Engineer: What surface of the target does this binder cover?

Analyst: A mostly helical patch of the UPF0122 protein PNBC_05055, from Bacillota, where leucines and aromatic side chains lie among charged ones. The structures are computed, as is every verdict on binding drawn from their interfaces; nothing here is measured.

Engineer: The target sequence, possibly one domain of the protein, is: MSQEDRLEKTNRINLLFDFYEHLLTEKQQTFLKYYFHDDFSLGEIAAEFKISRQAVYEHIKRAEQVLDMYEEKLNLLQKYDRRMEELEQLRQLVLTAVVLAEDKQNMITILDRLQVYE

The starting design, a 72-residue minibinder with three helices, is: MSRRERRVRRLEKLIRFAKLSGDDEALDILLKIVLGEGSKVRVKNFKNAEEQAQALADALEALDAAEDDDDD

Structure prediction before any mutation:
């Protein structure tokens, strides 16, 4: 797996985590945070929790699989991405529209508000 | 804010996002996944997203406790 592919996997897991983290058990959240957010090695996590490296790996893989299962069933990240693409298309139309500058700014402000998930 | 209160607020936000997307069936699927396939609990059994979030949080706390028995 290339370095770019590994970065893409980490980015995907972090996006899924942003959507679904509170549907994970606390242990699942903790292992994903240590490994993907804080860049701890399997050995460092194993020492912290006093379990084997293999058990840490299995916990992380199980948590990743749970995130994938939620997205497979619910598609909330995919729906969010589609909404953001549509809003970006609308933003481009607004930027090229022949309208008063004040109206254009008001439309952009509305778009900025709509493109915030949190 | 307590850890449970934060979880409930975040779950409520997720539920509200799914509802705005028109996904009542997705919410029923979510409840089945977390509460178990034998559960008769449905989205319509709750008054609002906060009650749904409370039910999910309760089920996840039970899973948290059971998971401690699986290490090793």
């Amino acid at each position: 797996m290339s370095q770019e592919d590994r970065l893409e996997k980490t980015n995907r897991i972090n996006l899924l985590f942003d959507f679904y983290e509170h549907l994970l058990t606390e242990k699942q959240q903790t292992f994903l945070k240590y490994y993907f957010h804080d860049d701890f090695s399997l050995g460092e996590i194993a020492a912290e929790f006093k379990i084997s490296r293999q058990a840490v790996y299995e916990h992380i893989k199980r948590a990743e699989q749970v995130l994938d299962m939620y997205e497979e069933k619910l598609n909330l990240l995919q729906k969010y991405d589609r909404r953001m693409e549509e809003l970006e298309q609308l933003r481009q139309l607004v930027l090229t529209a022949v309208v008063l500058a004040e109206d254009k700014q008001n439309m952009i402000t509305i778009l900025d508000r709509l493109q915030v998930y949190e | 804010m307590s850890r449970r209160e934060r979880r409930v607020r975040r779950l409520e936000k997720l539920i509200r996002f799914a509802k705005l997307s028109g996904d009542d069936e997705a919410l029923d699927i979510l409840l089945k996944i977390v509460l178990g396939e034998g559960s008769k609990v449905r989205v319509k059994n709750f008054k609002n997203a906060e009650e749904q979030a409370q039910a999910l949080a309760d089920a996840l706390e039970a899973l948290d406790a059971a998971e401690d028995d699986d290490d090793d």

Each candidate makes one swap in the parent sequence, meaning the best binder so far. Would E67->L, in helix 3, be expected to raise or lower binding?

Analyst: Lower it sharply, most likely. The binder's E67 hydrogen-bonds to target T25, rests against T25 and K27, and bonds to K27 through its backbone. With leucine, no reliable complex emerges. A hydrocarbon side chain cannot accept the T25 hydrogen bond, which may be the problem.

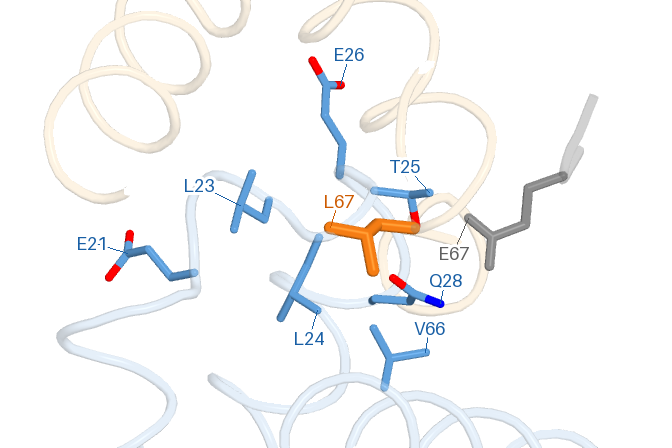
E67->L laid onto the parent's pose near target T25, E26 and Q28, with the old side chain gray, the new one orange and target residues blue. Dashes in these pictures mark polar contacts in a single prediction; the text follows the consensus of the predictions, so the two can differ.

Engineer: Should the R10->L candidate, changed in helix 1, bind worse than the parent sequence?

Analyst: Yes, far worse by prediction. The binder's R10 lies against target H22 and forms a salt bridge with target E118. The candidate has no dependable placement, so the cause is uncertain, but leucine's greasy, branched bulk may suit this polar spot poorly.

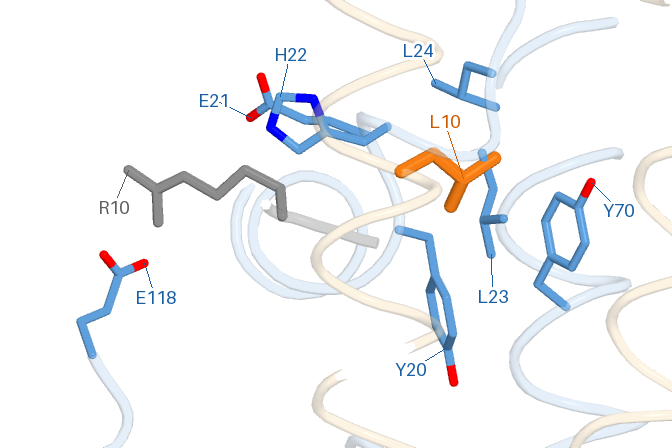
R10->L laid onto the parent's pose near target H22 and E118.

Engineer: Does D23->N, in the loop after helix 1, make a better or a worse predicted binder?

Analyst: A much worse one. The binder's D23 forms a salt bridge with target K79, and the asparagine version finds no convincing way to sit on the target. Asparagine is nearly the same size but neutral, which suggests that the charge matters.

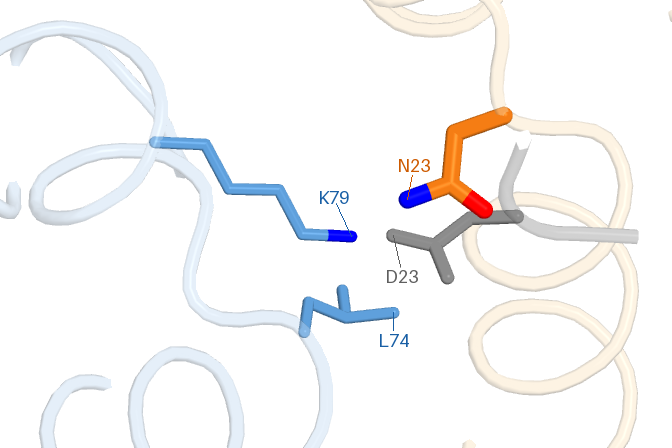
D23->N with target L74 and K79.

Engineer: Is D68->A, in helix 3, expected to hurt binding?

Analyst: Yes, badly. The binder's D68 pairs with target K27 in a salt bridge that alanine cannot make, and the modelled complex becomes unreliable. Less negative charge near that lysine is a plausible cause.

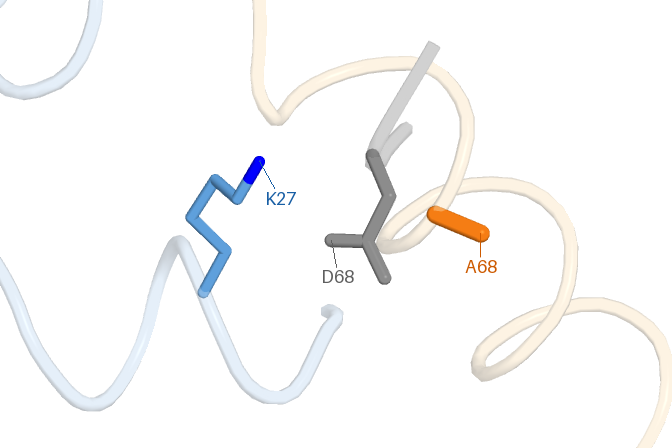
D68->A laid onto the parent's pose beside target K27.

Engineer: Would K13->T, in helix 1, raise or lower predicted binding?

Analyst: Lower it, by a wide margin. The binder's K13 lies along target E118 and hydrogen-bonds to its backbone. Threonine leaves the binding position unresolved. It is probably too short to reach, and its branching near the backbone is less comfortable in a helix.

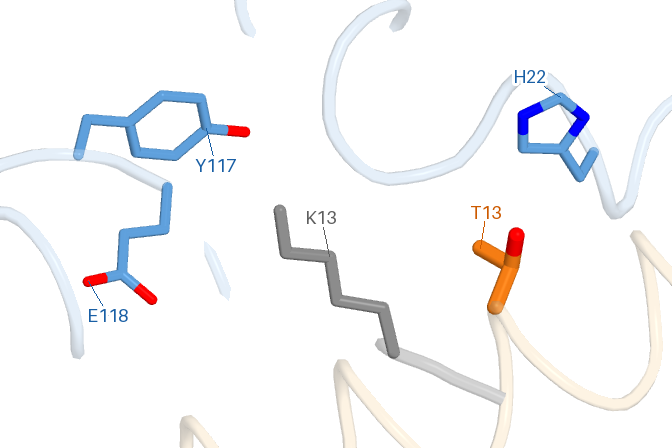
K13->T with target H22, Y117 and E118.

Engineer: For deciding what to keep, should A18->I, also in helix 1, bind worse than the parent sequence?

Analyst: No, it should bind better. The binder's A18 only grazes target L76, whereas isoleucine settles against it, apparently filling a hydrophobic gap. Meanwhile the binder's L14 and F17 lose touch with L76, and its I29 with target K73. This candidate becomes the parent sequence.

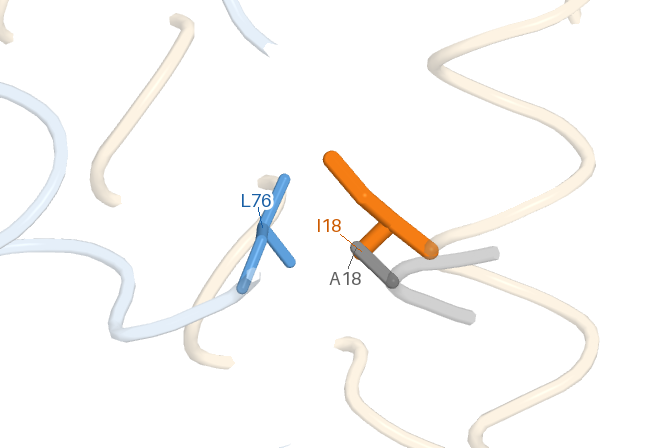
A18->I beside target L76.

Engineer: Does L30->F, in helix 2, give a better or a worse binder in the predictions?

Analyst: A far worse binder. The binder's L30 nestles among target L23, Y70 and L74, and with phenylalanine no trustworthy arrangement appears. The ring is presumably too bulky for that space.

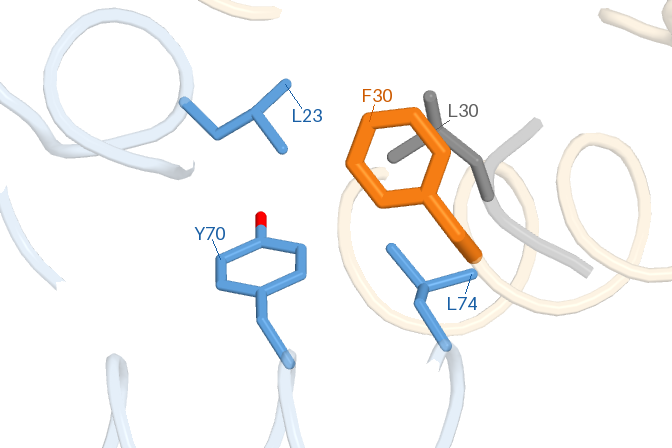
L30->F laid onto the parent's pose among target L23, Y70 and L74.

Engineer: Does D58->S, in helix 3, hurt predicted binding?

Analyst: No, it is essentially unchanged. Neither side chain makes lasting contact with the target, which may explain the tolerance. Elsewhere, the binder's F17 trades target Y117 for L76, and its E67 loses the backbone bond to target K27. The parent sequence keeps D58.

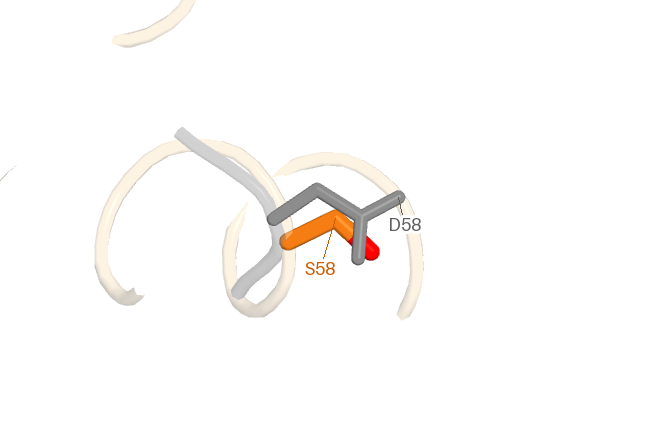
D58->S, with no target residue close enough to be drawn.

Engineer: Relative to the parent sequence, would I18->Y be expected to raise or lower binding?

Analyst: Lower it greatly, most likely. The binder's I18 rests on target L76, while the tyrosine candidate cannot be placed with any certainty. Taken with alanine, this suggests that the site favors a medium aliphatic side chain over either a tiny one or a large ring.

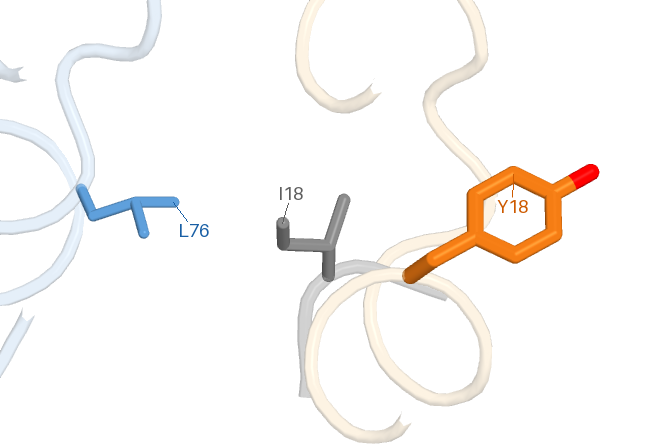
I18->Y laid onto the parent's pose beside target L76.

Engineer: Should the L30->I candidate bind worse?

Analyst: Yes, it is predicted to be worse. Isoleucine keeps leucine's contacts with target L23 and L74 but misses Y70. The binder's V34 also leaves Y70, its R7 loses a hydrogen bond to the target H22 backbone, and its D71 stops resting on target K27, although its I29 regains target K73. The two side chains are isomers, so shape seems to matter here.

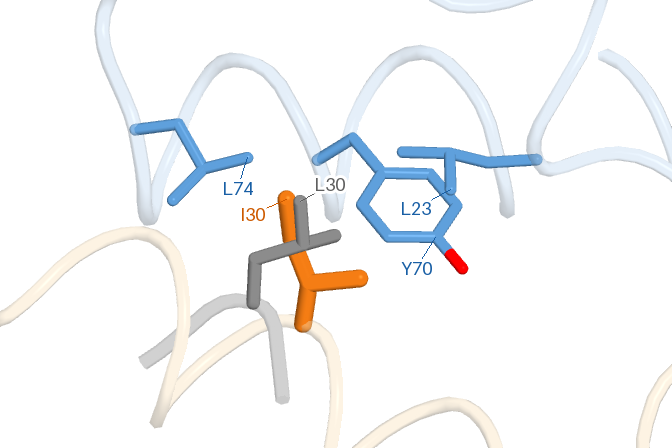
L30->I among target L23, Y70 and L74.

Engineer: Is I29->V, in helix 2, expected to make a better or a worse binder?

Analyst: Neither; it should stay comparable. The binder's I29 touches target L74, and valine touches both L74 and K73, while the binder's D71 slips off target K27. A slightly smaller branched side chain seems adequate, but the parent sequence stays as it is.

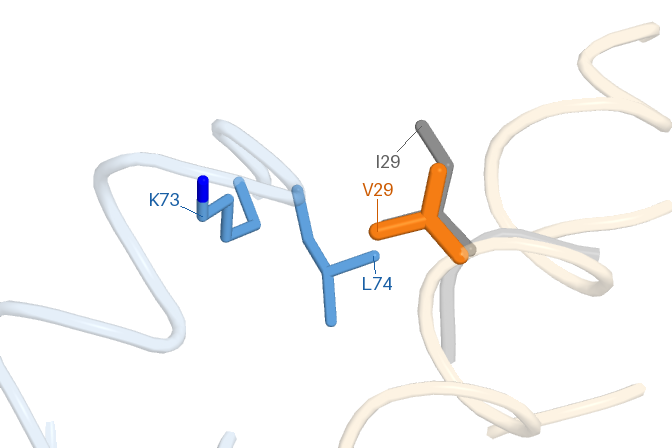
I29->V with target K73 and L74.

Engineer: Does F17->Y, in helix 1, hurt modelled binding?

Analyst: No, it helps. The binder's F17 lies against target F19 and Y117. Tyrosine keeps F19, gives up Y117 and hydrogen-bonds to target R83. The added hydroxyl plausibly accounts for the gain, even though the binder's R7 loses its bond to the target H22 backbone. Y17 joins I18 in the parent sequence.

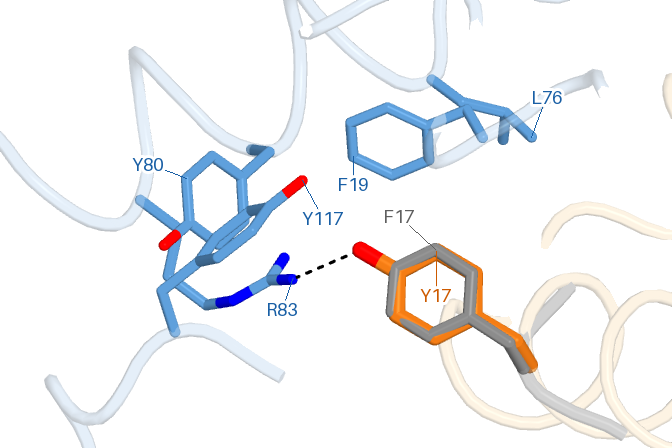
F17->Y with target F19, Y80, R83 and Y117.

Engineer: On this updated parent sequence, would L30->F be expected to raise or lower binding?

Analyst: Lower it steeply, as before. The binder's L30 now contacts target L23 and L74, and phenylalanine again yields no credible complex. The same outcome in two backgrounds supports the idea that the ring does not fit.

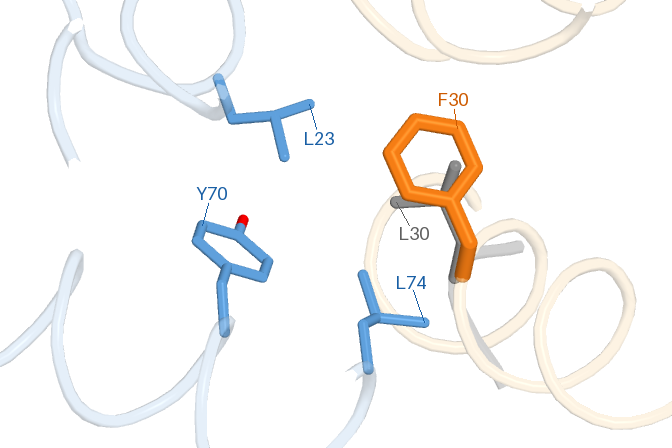
L30->F with target L23, Y70 and L74.

Engineer: Should L60->F, in helix 3, bind worse than the parent sequence?

Analyst: No, about the same by prediction. The binder's L60 touches target L23, and phenylalanine extends to L24 and T25 as well, while the binder's V34 loses target Y70. There appears to be room for a ring, but the wider contact brings no net gain, so L60 stays.

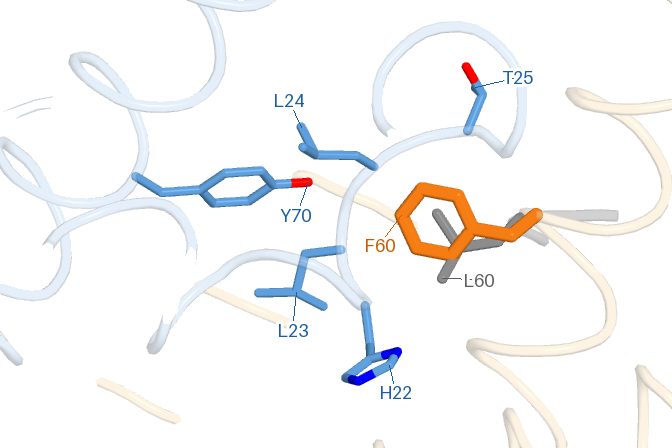
L60->F with target L23, L24 and T25.

Engineer: Does L11->K, in helix 1, turn this into a better or a worse predicted binder?

Analyst: A far worse one. The binder's L11 sits against target H22 and L23, and with lysine the docking is left in doubt. A flexible, charged chain is probably a poor substitute for leucine's compact nonpolar shape.

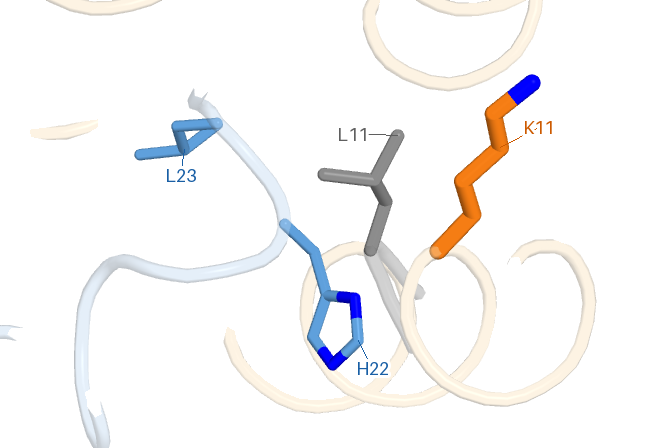
L11->K laid onto the parent's pose beside target H22 and L23.

Engineer: Is Y17->R expected to hurt binding?

Analyst: Yes, it should weaken it. Arginine still lies against target F19 but lacks tyrosine's hydrogen bond to target R83. It also brings a positive charge toward that arginine and removes the aromatic ring, and either could add to the loss.

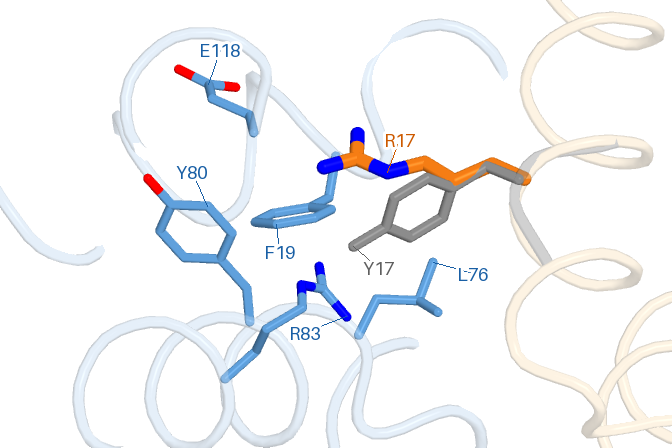
Y17->R with target F19, Y80 and R83.

Engineer: Would R10->G raise or lower predicted binding?

Analyst: Raise it, most likely. In this parent sequence the binder's R10 leans on target H22, with no salt bridge to E118. Glycine hardly reaches H22, and the binder's R7 recovers its hydrogen bond to that residue's backbone. Removing the side chain may let helix 1 seat better, whereas leucine, tried on the starting design, keeps bulk there. G10 is carried forward.

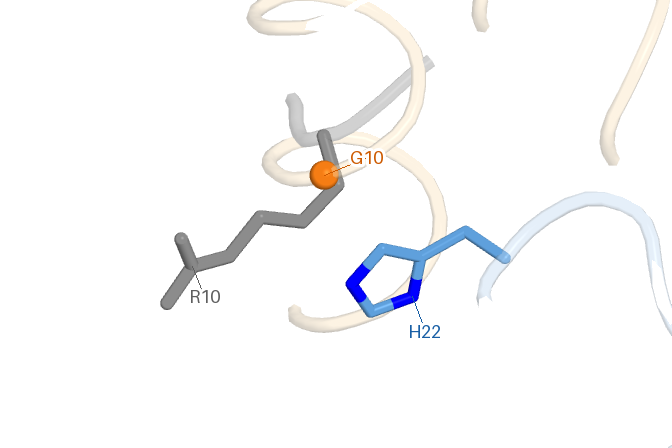
R10->G beside target H22.

Engineer: Should the R4->F candidate, changed early in helix 1, bind worse?

Analyst: Yes, worse in the predictions. The binder's R4 has no persistent target contact, and phenylalanine only brushes target E26, an acid with little to offer a ring. The binder's L11, L14 and I33 lose target H22, L23 and M69 respectively, while its I29 gains target K73 and its E67 a salt bridge with target R62. The binder seems to shift, though the local contacts do not show why.

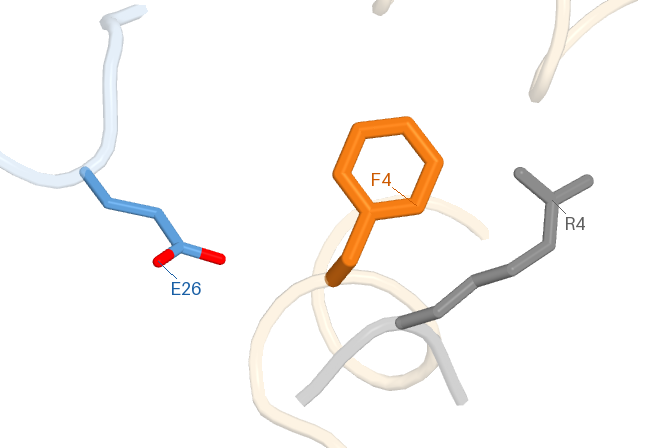
R4->F beside target E26.

Engineer: Does L11->M make a better or a worse binder, as predicted?

Analyst: A much worse binder. Methionine touches target H22 and L23 just as leucine does. The binder's R7 loses its bond to the H22 backbone, while its D68 regains the salt bridge with target K27. These changes hardly explain so large a drop. Since methionine and lysine are both unbranched, the site may need leucine's shape as well as its hydrophobicity.

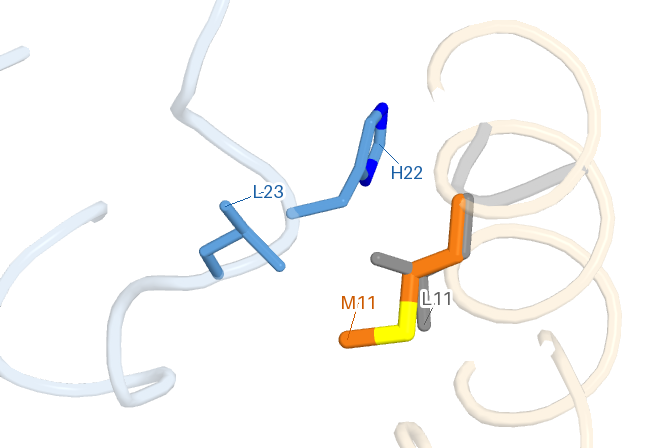
L11->M beside target H22 and L23.

Engineer: Which design comes out best overall?

Analyst: The one carrying A18->I, F17->Y and R10->G. It is predicted to bind far better than the starting design, with a confidently modelled interface. Its sequence is: MSRRERRVRGLEKLIRYIKLSGDDEALDILLKIVLGEGSKVRVKNFKNAEEQAQALADALEALDAAEDDDDD

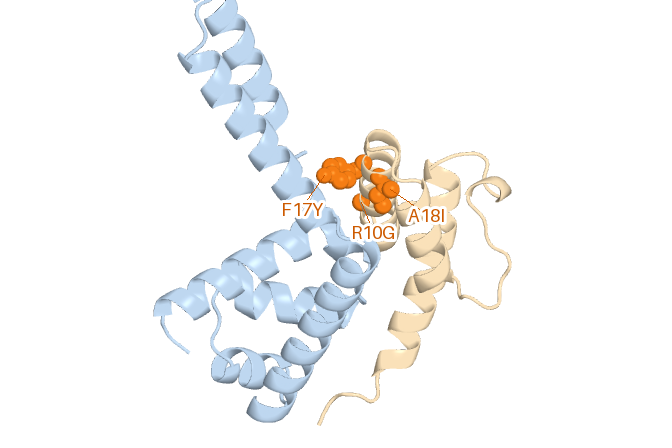
The whole final complex, with the target pale blue, the binder pale orange and the side chains that differ from the start as orange spheres.

Engineer: So what does this target want from a binder?

Analyst: The predictions favor a closely fitted hydrophobic center. Binder positions 11 and 30 prefer leucine, against target H22 and L23 and against target L23 and L74 respectively. Position 18 favors isoleucine on target L76, and position 17 a tyrosine that meets target F19 and hydrogen-bonds to R83. The binder's L14, I29, I33, V34 and L60 complete the nonpolar face, with valine tolerated at 29 and phenylalanine at 60.

Around that center, they favor an acid at binder position 23 for target K79, and glutamate at 67 for target T25 and K27. The binder's R7 bonds to the backbone of target H22 and L24, its D64 to that of E26, and its D71 pairs with K27, though none of these is tested by a swap. The binder's K13 and D68 look worth keeping, even without steady contacts in the final complex. Position 10 does best with glycine among the residues tried.

The predictions argue against rings at binder positions 4, 18 and 30, leucine at 10, arginine at 17, and removing the acids at 23, 67 and 68. They also caution against assuming that a similar hydrophobic residue can replace leucine at 11 or 30.